The target was a DUF4440 domain-containing protein from Mesorhizobium: MLSGGTQETWVMSVTSDKPEHVATAFANAWNRHDMDEFASLFASDANFVNVVGVWWKNRSEIEAAHRATHDTMFRDSRLEGDISSVVELAPGLASVHYTWTLTGAFAPDGSPAGVRKGILLLIVQEGQSGWRIKVAQNTDIVPGAIAPAGSKG

The starting binder was a nanobody, numbered sequentially along its chain: EVQVVESGGGLVQPGGSLRLSCAASGFSWIDRPVFVAWYRQAPGNQHERVAIISSAGSPGYRDSVKGRFTISRDNAKNTGYLQMNSLKSEDTAVYYCATILIGADNEWDITFYWGQGTQVTVSS

A model of the two together, with the target as the first chain:
């Protein structure tokens, strides 16, 4: 497939050859703010529960939510992290824990939101063209007592 | 009940200027966190975000318009603006204003309110 630029041969599918590389692909798509690429990482019937308990029940809902945030509060954000665990649950089925740091986000009023950290769980399933996310759940690491959301920078 | 109305489009020569306005009604921009954004769509293309400004007044721009376009807002009037200078033929598109409401209790509760669009045509 074609990507934008002066010289393109193809647009790569973002399905990954190892289960842990799905987490790397997640971060790469996030950082390019390319929500077509981001959505392609998910099975069509994937489920994703986010850090505040919003539950997206398919790829289309996941895509729409991330287009909205990547147009606004996450438009300049960067996601970096480490693969903390990979566990084979069955042939062609794995869990991946990705411990992340998010910088460059904005609070709802548009002020800097400070650094956030968390752990993303991905349940990934191998298909004919690589591994895709079947279930995702994300958890913020909130140190100490809970402060009001959106601490200002 | 919420309405968004764009105005200020038109025909202009390359190098010219236009100022777009985005008037919103149905809720007060003073009372709620709101992003105001301008998107555009040329025939045969996907829409693209051109500029955005937060309630705190922090703007962001697409690379192709940086230095030529300036987004601003007047919260008391519920009105956003896009000043477009040094216009080029590739700026020709229908321009849409979005007023983007962020949920008070859930930052992922994001609602877009769109206008009907205003045509900008840059031709010699």
């Amino acid at each position: 497939m074609l990507s934008g630029g002066t010289q393109e041969t193809w647009v790569m599918s973002v399905t990954s050859d190892k289960p842990e590389h799905v987490a790397t692909a997640f971060a790469n798509a996030w950082n390019r703010h390319d929500m077509d690429e981001f959505a392609s990482l998910f099975a069509s019937d994937a489920n994703f529960v986010n850090v505040v308990g919003v539950w997206w029940k398919n790829r289309s809902e996941i895509e729409a939510a991330h287009r909205a945030t990547h147009d606004t509060m996450f438009r300049d954000s960067r996601l970096e992290g480490d693969i903390s665990s990979v566990v084979e649950l069955a042939p062609g089925l794995a869990s991946v824990h990705y411990t992340w740091t998010l910088t460059g986000a904005f609070a709802p009023d548009g002020s800097p939101a400070g650094v956030r950290k968390g752990i993303l769980l991905l349940i990934v399933q191998e298909g004919q063209s690589g591994w895709r996310i079947k279930v995702a759940q994300n958890t913020d690491i909130v140190p100490g007592a809970i402060a009001p959301a959106g601490s200002k920078g | 009940e919420v309405q968004v109305v764009e105005s200020g489009g038109g025909l202009v020569q390359p190098g010219g200027s236009l100022r777009l306005s985005c008037a919103a009604s149905g809720f007060s921009w003073i009372d709620r966190p709101v992003f105001v954004a301008w998107y555009r769509q040329a025939p045969g293309n996907q829409h693209e975000r051109v500029a955005i400004i937060s309630s705190a007044g922090s703007p962001g721009y697409r690379d192709s318009v940086k230095g030529r376009f300036t987004i601003s807002r007047d919260n008391a009037k519920n009105t956003g603006y896009l000043q477009m200078n040094s216009l080029k033929s590739e700026d020709t598109a229908v321009y849409y204003c979005a007023t983007i409401l962020i949920g008070a209790d859930n930052e992922w509760d994001i609602t877009f309110y769109w206008g009907q669009g205003t045509q900008v045509t840059v031709s010699s």

All structures and changes in binding were predicted by computation, and none was checked by measurement.

The first mutant, S55R/E107L, was a far poorer predicted binder than the starting template. Binder Ser55, in CDR2, had shared a backbone hydrogen bond with target Asp109, while Glu107, in CDR3, had touched target Met73 and formed a salt bridge with Arg116. Leucine cannot pair with that charge, and arginine needs much more room than serine. Either could have mattered, but the mutant could not be placed reliably on the target.

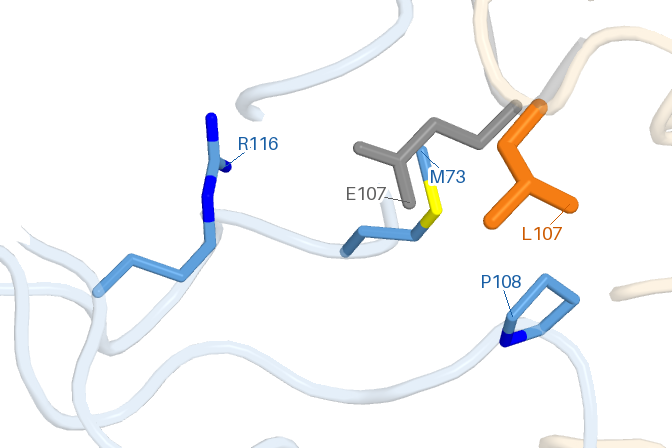
E107L near target Met73, Pro108 and Arg116, with the old side chain gray, the new one orange and target residues blue. In every panel, a dashed line is a polar contact in that particular model; the text follows the consensus of the predictions, so the two can differ.

S54Y/I102P was predicted to be strongly deleterious. In the template, binder Ser54 lay against target Gly110, and Ile102 of CDR3 against target Met73 and Pro108. The mutant gave no dependable model of the complex. Tyrosine may have crowded the target loop, while proline may have bent CDR3 and removed a hydrophobic contact.

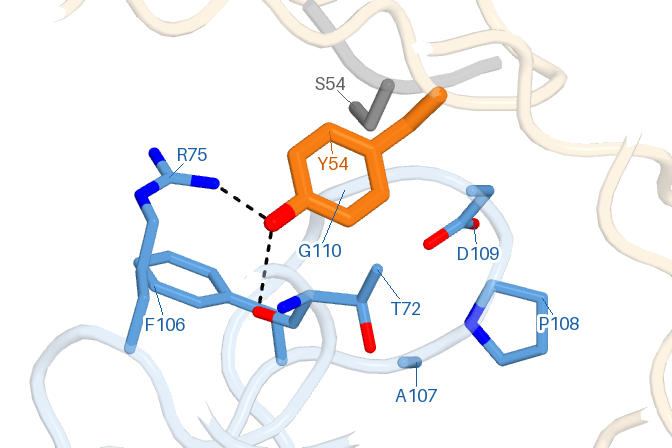
S54Y beside target Thr72, Arg75 and the loop from Phe106 to Gly110.

With I52E/W108N, predicted binding was much poorer. Binder Trp108 had sat among target Asn50, Trp56, Ala65, His66, Thr69 and Phe74, a site that a small, polar asparagine could hardly fill. Binder Ile52 had rested on target Thr72 and Arg75. Although glutamate might attract that arginine, the mutant's position was too uncertain to show any such pairing.

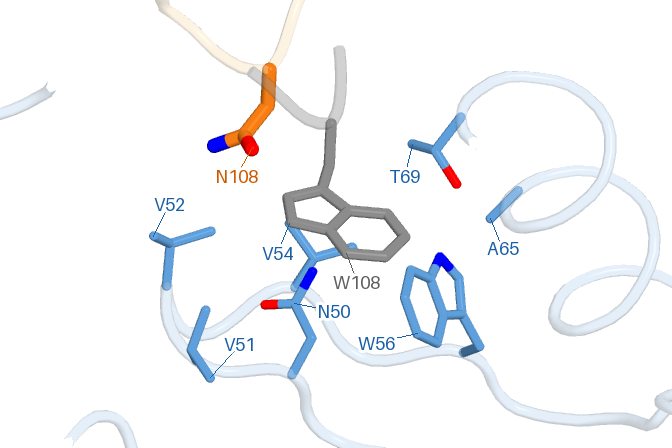
W108N overlaid on the template's pose, near target Asn50, Trp56, Ala65 and Thr69.

R32N/F35W was predicted to be beneficial and became the template. Neither arginine nor asparagine at binder position 32 made a lasting target contact. Nearby in CDR1, Phe35 had touched target Thr72 and Met73. Tryptophan kept these contacts, reached Phe106, Pro108 and Gly110, and hydrogen-bonded to the Pro108 backbone. Its larger ring carries an NH donor that phenylalanine lacks, a plausible source of the gain, although the substitutions were not tested separately.

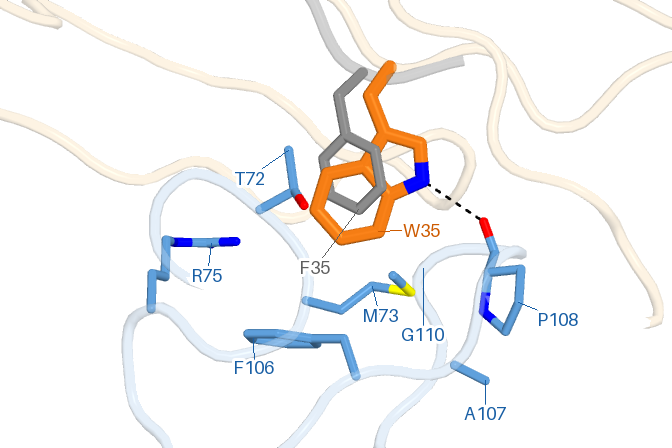
F35W among target Thr72, Met73, Phe106, Pro108 and Gly110.

A104F/I110N gave a far poorer predicted binder than this new template. In CDR3, Ala104 had only grazed target Pro108, whereas Ile110 had covered target Ala68, Thr69 and Met73, at the end of a helix. A polar amide would probably suit those methyl groups and the methionine poorly. Without a trustworthy model of the complex, however, the bulk of binder Phe104 remained another possible cause.

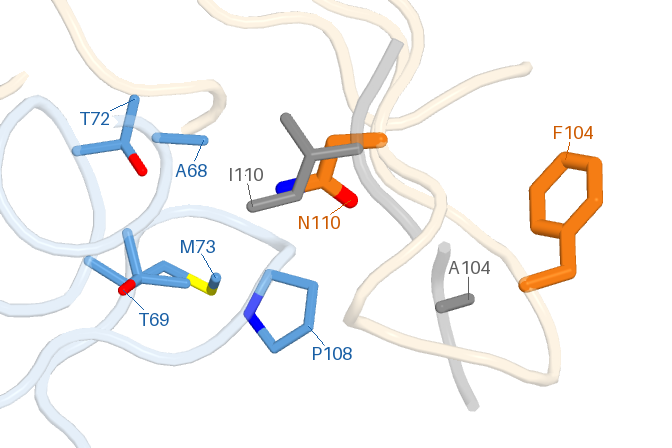
I110N and A104F overlaid on the template's pose, with target Ala68, Thr69, Met73 and Pro108.

The pair S55P/S58N was predicted to be highly deleterious. Binder Ser55 had hydrogen-bonded to the backbone of target Asp109 and Gly110. Proline, which has neither a hydroxyl nor a backbone NH, still touched both but made no such bonds, a likely cost. Neighboring binder Ala56 also lost its packing against Gly110. Binder position 58 stayed at the fringe of the interface with either side chain.

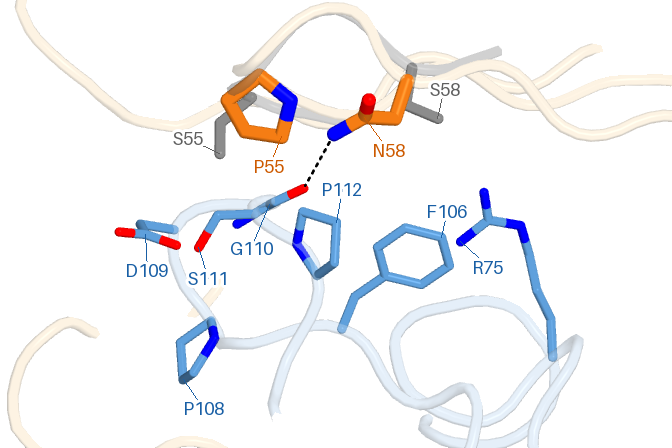
S55P and S58N near target Arg75, Phe106, Asp109 and Gly110.

G60M/I110L was a much poorer predicted binder. Binder Met60 leaned on target Arg75, which glycine had scarcely reached, but binder Ile52 lost its own contact with that arginine. Binder Leu110 kept target Ala68 and Met73 while trading Thr69 for Thr72. Leucine differs from isoleucine only in branching, so shape may have mattered here, though the rearrangement around Arg75 could also explain the loss.

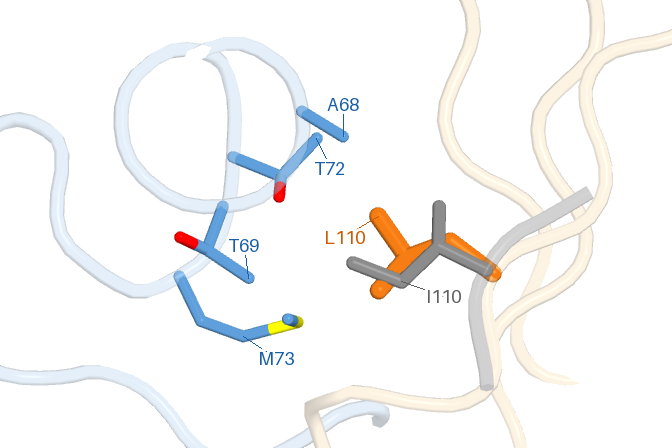
I110L against target Ala68, Thr69, Thr72 and Met73.

For A104L/E107R, the predicted effect was strongly deleterious. Binder Glu107 had lain against target Met73 and Phe74 and paired with Arg116, while binder Ala104 was peripheral. No reliable complex emerged, but arginine would be expected to turn the salt bridge into a repulsion. This agreed with the earlier E107L mutant, although each carried a second substitution.

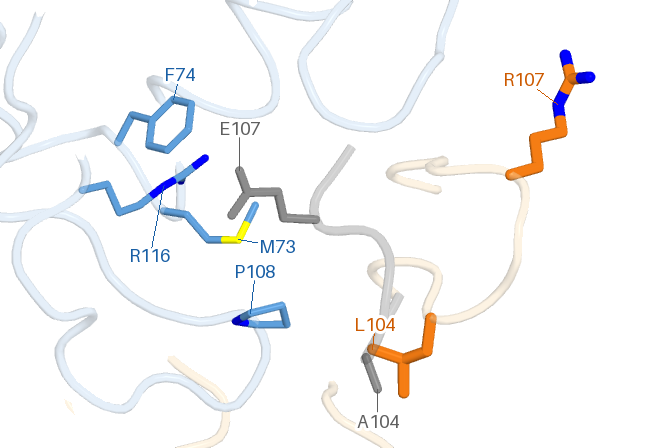
E107R and A104L overlaid on the template's pose, near target Met73, Phe74, Pro108 and Arg116.

W35F/W108F produced a far poorer predicted binder, with no well-defined position on the target. Phenylalanine at binder position 35 could not supply tryptophan's hydrogen bond to target Pro108. At binder position 108, it offered less surface to the site around target Trp56 and Phe74. Keeping both positions aromatic was apparently not enough.

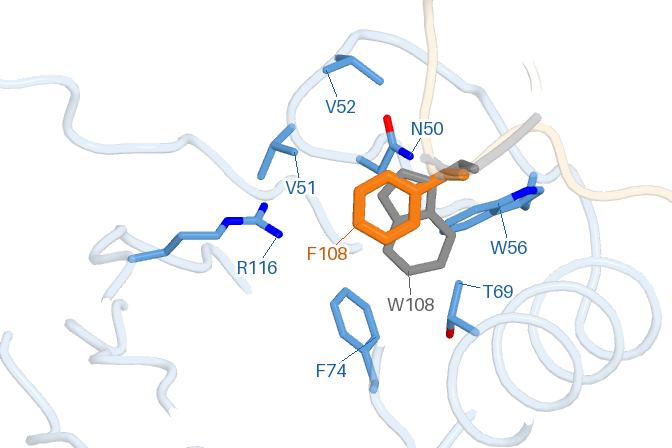
W108F among target Asn50, Trp56, Thr69 and Phe74.

W35M/I110Y was predicted to be severely deleterious, and its contacts could not be assigned with confidence. Methionine lacks the flat ring and NH with which binder Trp35 had engaged the target loop around Pro108. Tyrosine may have been too large for the place where binder Ile110 had met target Ala68, Thr69 and Met73.

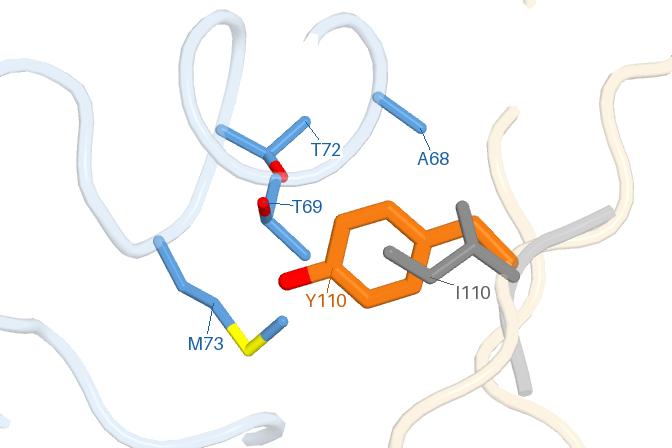
I110Y overlaid on the template's pose, beside target Ala68, Thr69, Thr72 and Met73.

P33Y/S54N was a better predicted binder, and both substitutions joined R32N/F35W in the template. Binder Pro33 had only brushed target Pro108 and Asp109, whereas tyrosine packed against both, as aromatic rings often do beside proline. Binder Asn54 kept serine's contact with target Gly110 and added a hydrogen bond to its backbone, which glycine leaves accessible. Either change, or both, could have improved the hold on this loop.

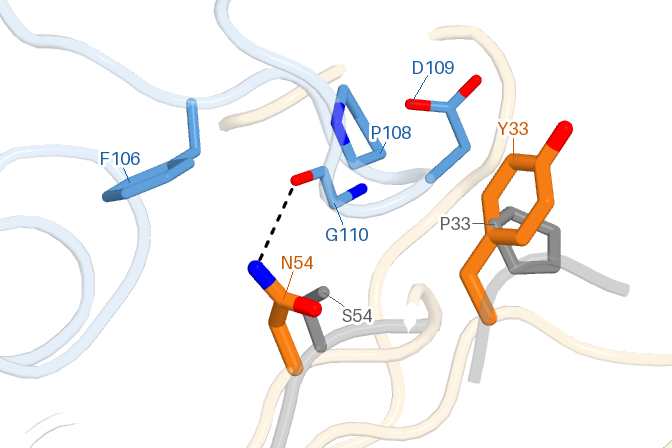
P33Y and S54N along target Phe106, Pro108, Asp109 and Gly110.

Against that template, Y33P/N106Y was predicted to be deleterious. The restored binder Pro33 touched target Pro108 but no longer Asp109, and binder Trp35 lost its packing against Pro108. Binder Tyr106 settled against target Val52, which asparagine had only skimmed, yet this did not rescue the pair. The result was consistent with a useful role for Tyr33, without isolating it.

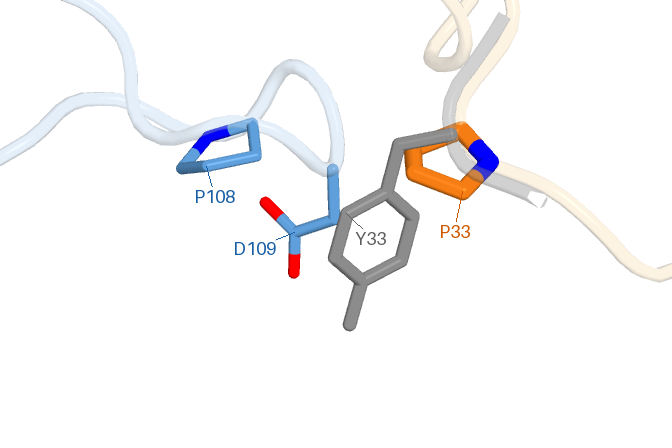
Y33P beside target Pro108 and Asp109.

Y33R/A104V was a poorer predicted binder. Arginine at binder position 33 might have been expected to pair with target Asp109, but it contacted only Pro108. In CDR3, Val104 lacked even alanine's faint contact with the target, and Ile102 came away from target Met73. Placing opposite charges near each other thus did not guarantee a salt bridge.

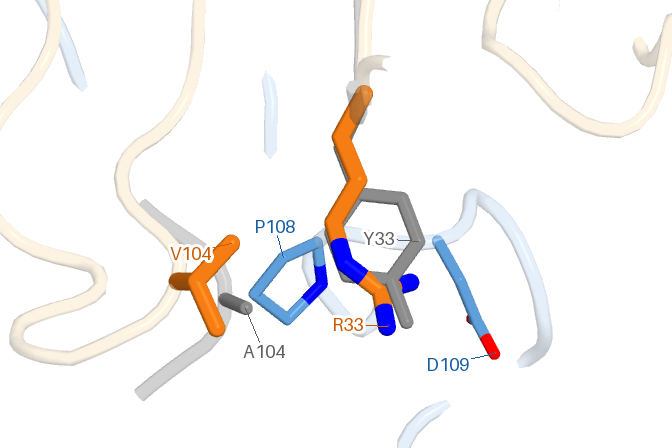
Y33R and A104V with target Pro108 and Asp109.

The prediction for Y33W/I110V was strongly deleterious. Binder Trp33 touched the same target residues as tyrosine, so its own contacts did not explain the loss. Binder Val110, one carbon smaller than isoleucine, kept target Ala68 but lost Thr69 and Met73, suggesting that it was too short. Elsewhere, binder Arg49 lost packing against target Asp71 and Arg75, and binder Ser55 lost its hydrogen bond to Asp109.

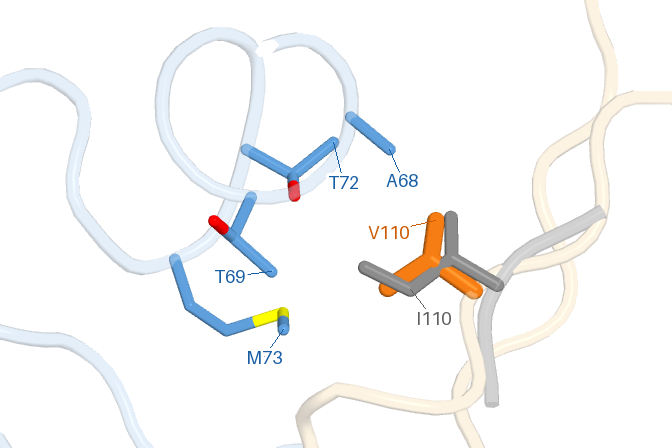
I110V facing target Ala68, Thr69, Thr72 and Met73.

S55G/F112L was a far poorer predicted binder. Binder Ser55 had hydrogen-bonded to the backbone of target Pro108, Asp109 and Gly110, whereas glycine, lacking the hydroxyl, hardly met the loop. Binder Phe112 had rested on target Ala68, but leucine made no consistent contact. The pair therefore gave up both polar and nonpolar interactions, and their shares of the loss could not be separated.

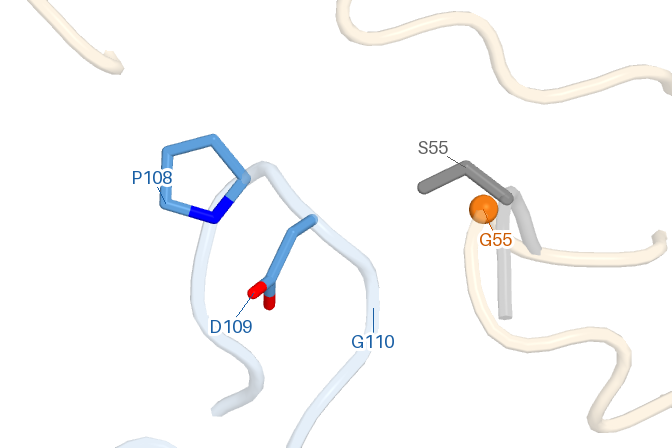
S55G next to target Pro108, Asp109 and Gly110.

The best design overall carried R32N/P33Y/F35W/S54N and was a far better predicted binder than the start, with a confidently modelled interface: EVQVVESGGGLVQPGGSLRLSCAASGFSWIDNYVWVAWYRQAPGNQHERVAIINSAGSPGYRDSVKGRFTISRDNAKNTGYLQMNSLKSEDTAVYYCATILIGADNEWDITFYWGQGTQVTVSS

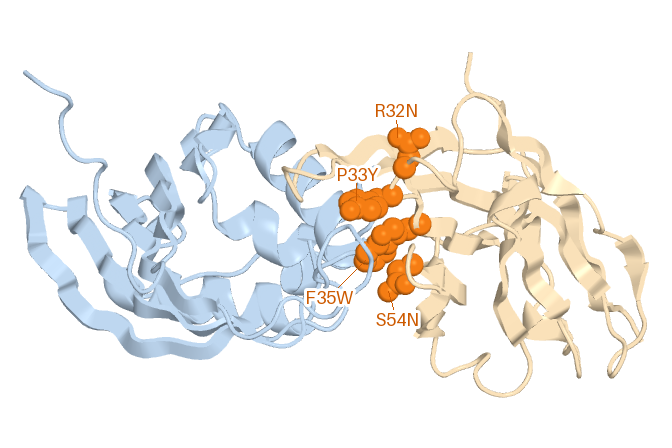
The whole final complex, with the target pale blue, the binder pale orange and side chains that differ from the start as orange spheres.

The predictions favored a binder that met the target's Pro108 to Gly110 loop with rings and hydrogen bonds to its backbone: Tyr33 and Trp35 from CDR1, and the compact, polar Asn54 and Ser55 from CDR2. In CDR3, they favored the large Trp108 beside target Trp56 and Phe74, acidic Glu107 opposite target Arg116, and hydrophobic Ile102, Ile110 and Phe112 along target Ala68 to Met73. Binder framework residues Tyr39 and Arg49 supplied hydrogen bonds and, for Arg49, a salt bridge to target Asp71, but were never varied.

Because substitutions came in pairs, each single-position preference remained an inference. With that caution, the predictions argued against shrinking the binder's Trp35 or Trp108, removing the hydroxyl of Ser55, neutralizing or reversing the charge of Glu107, or replacing Ile110, even with leucine or valine.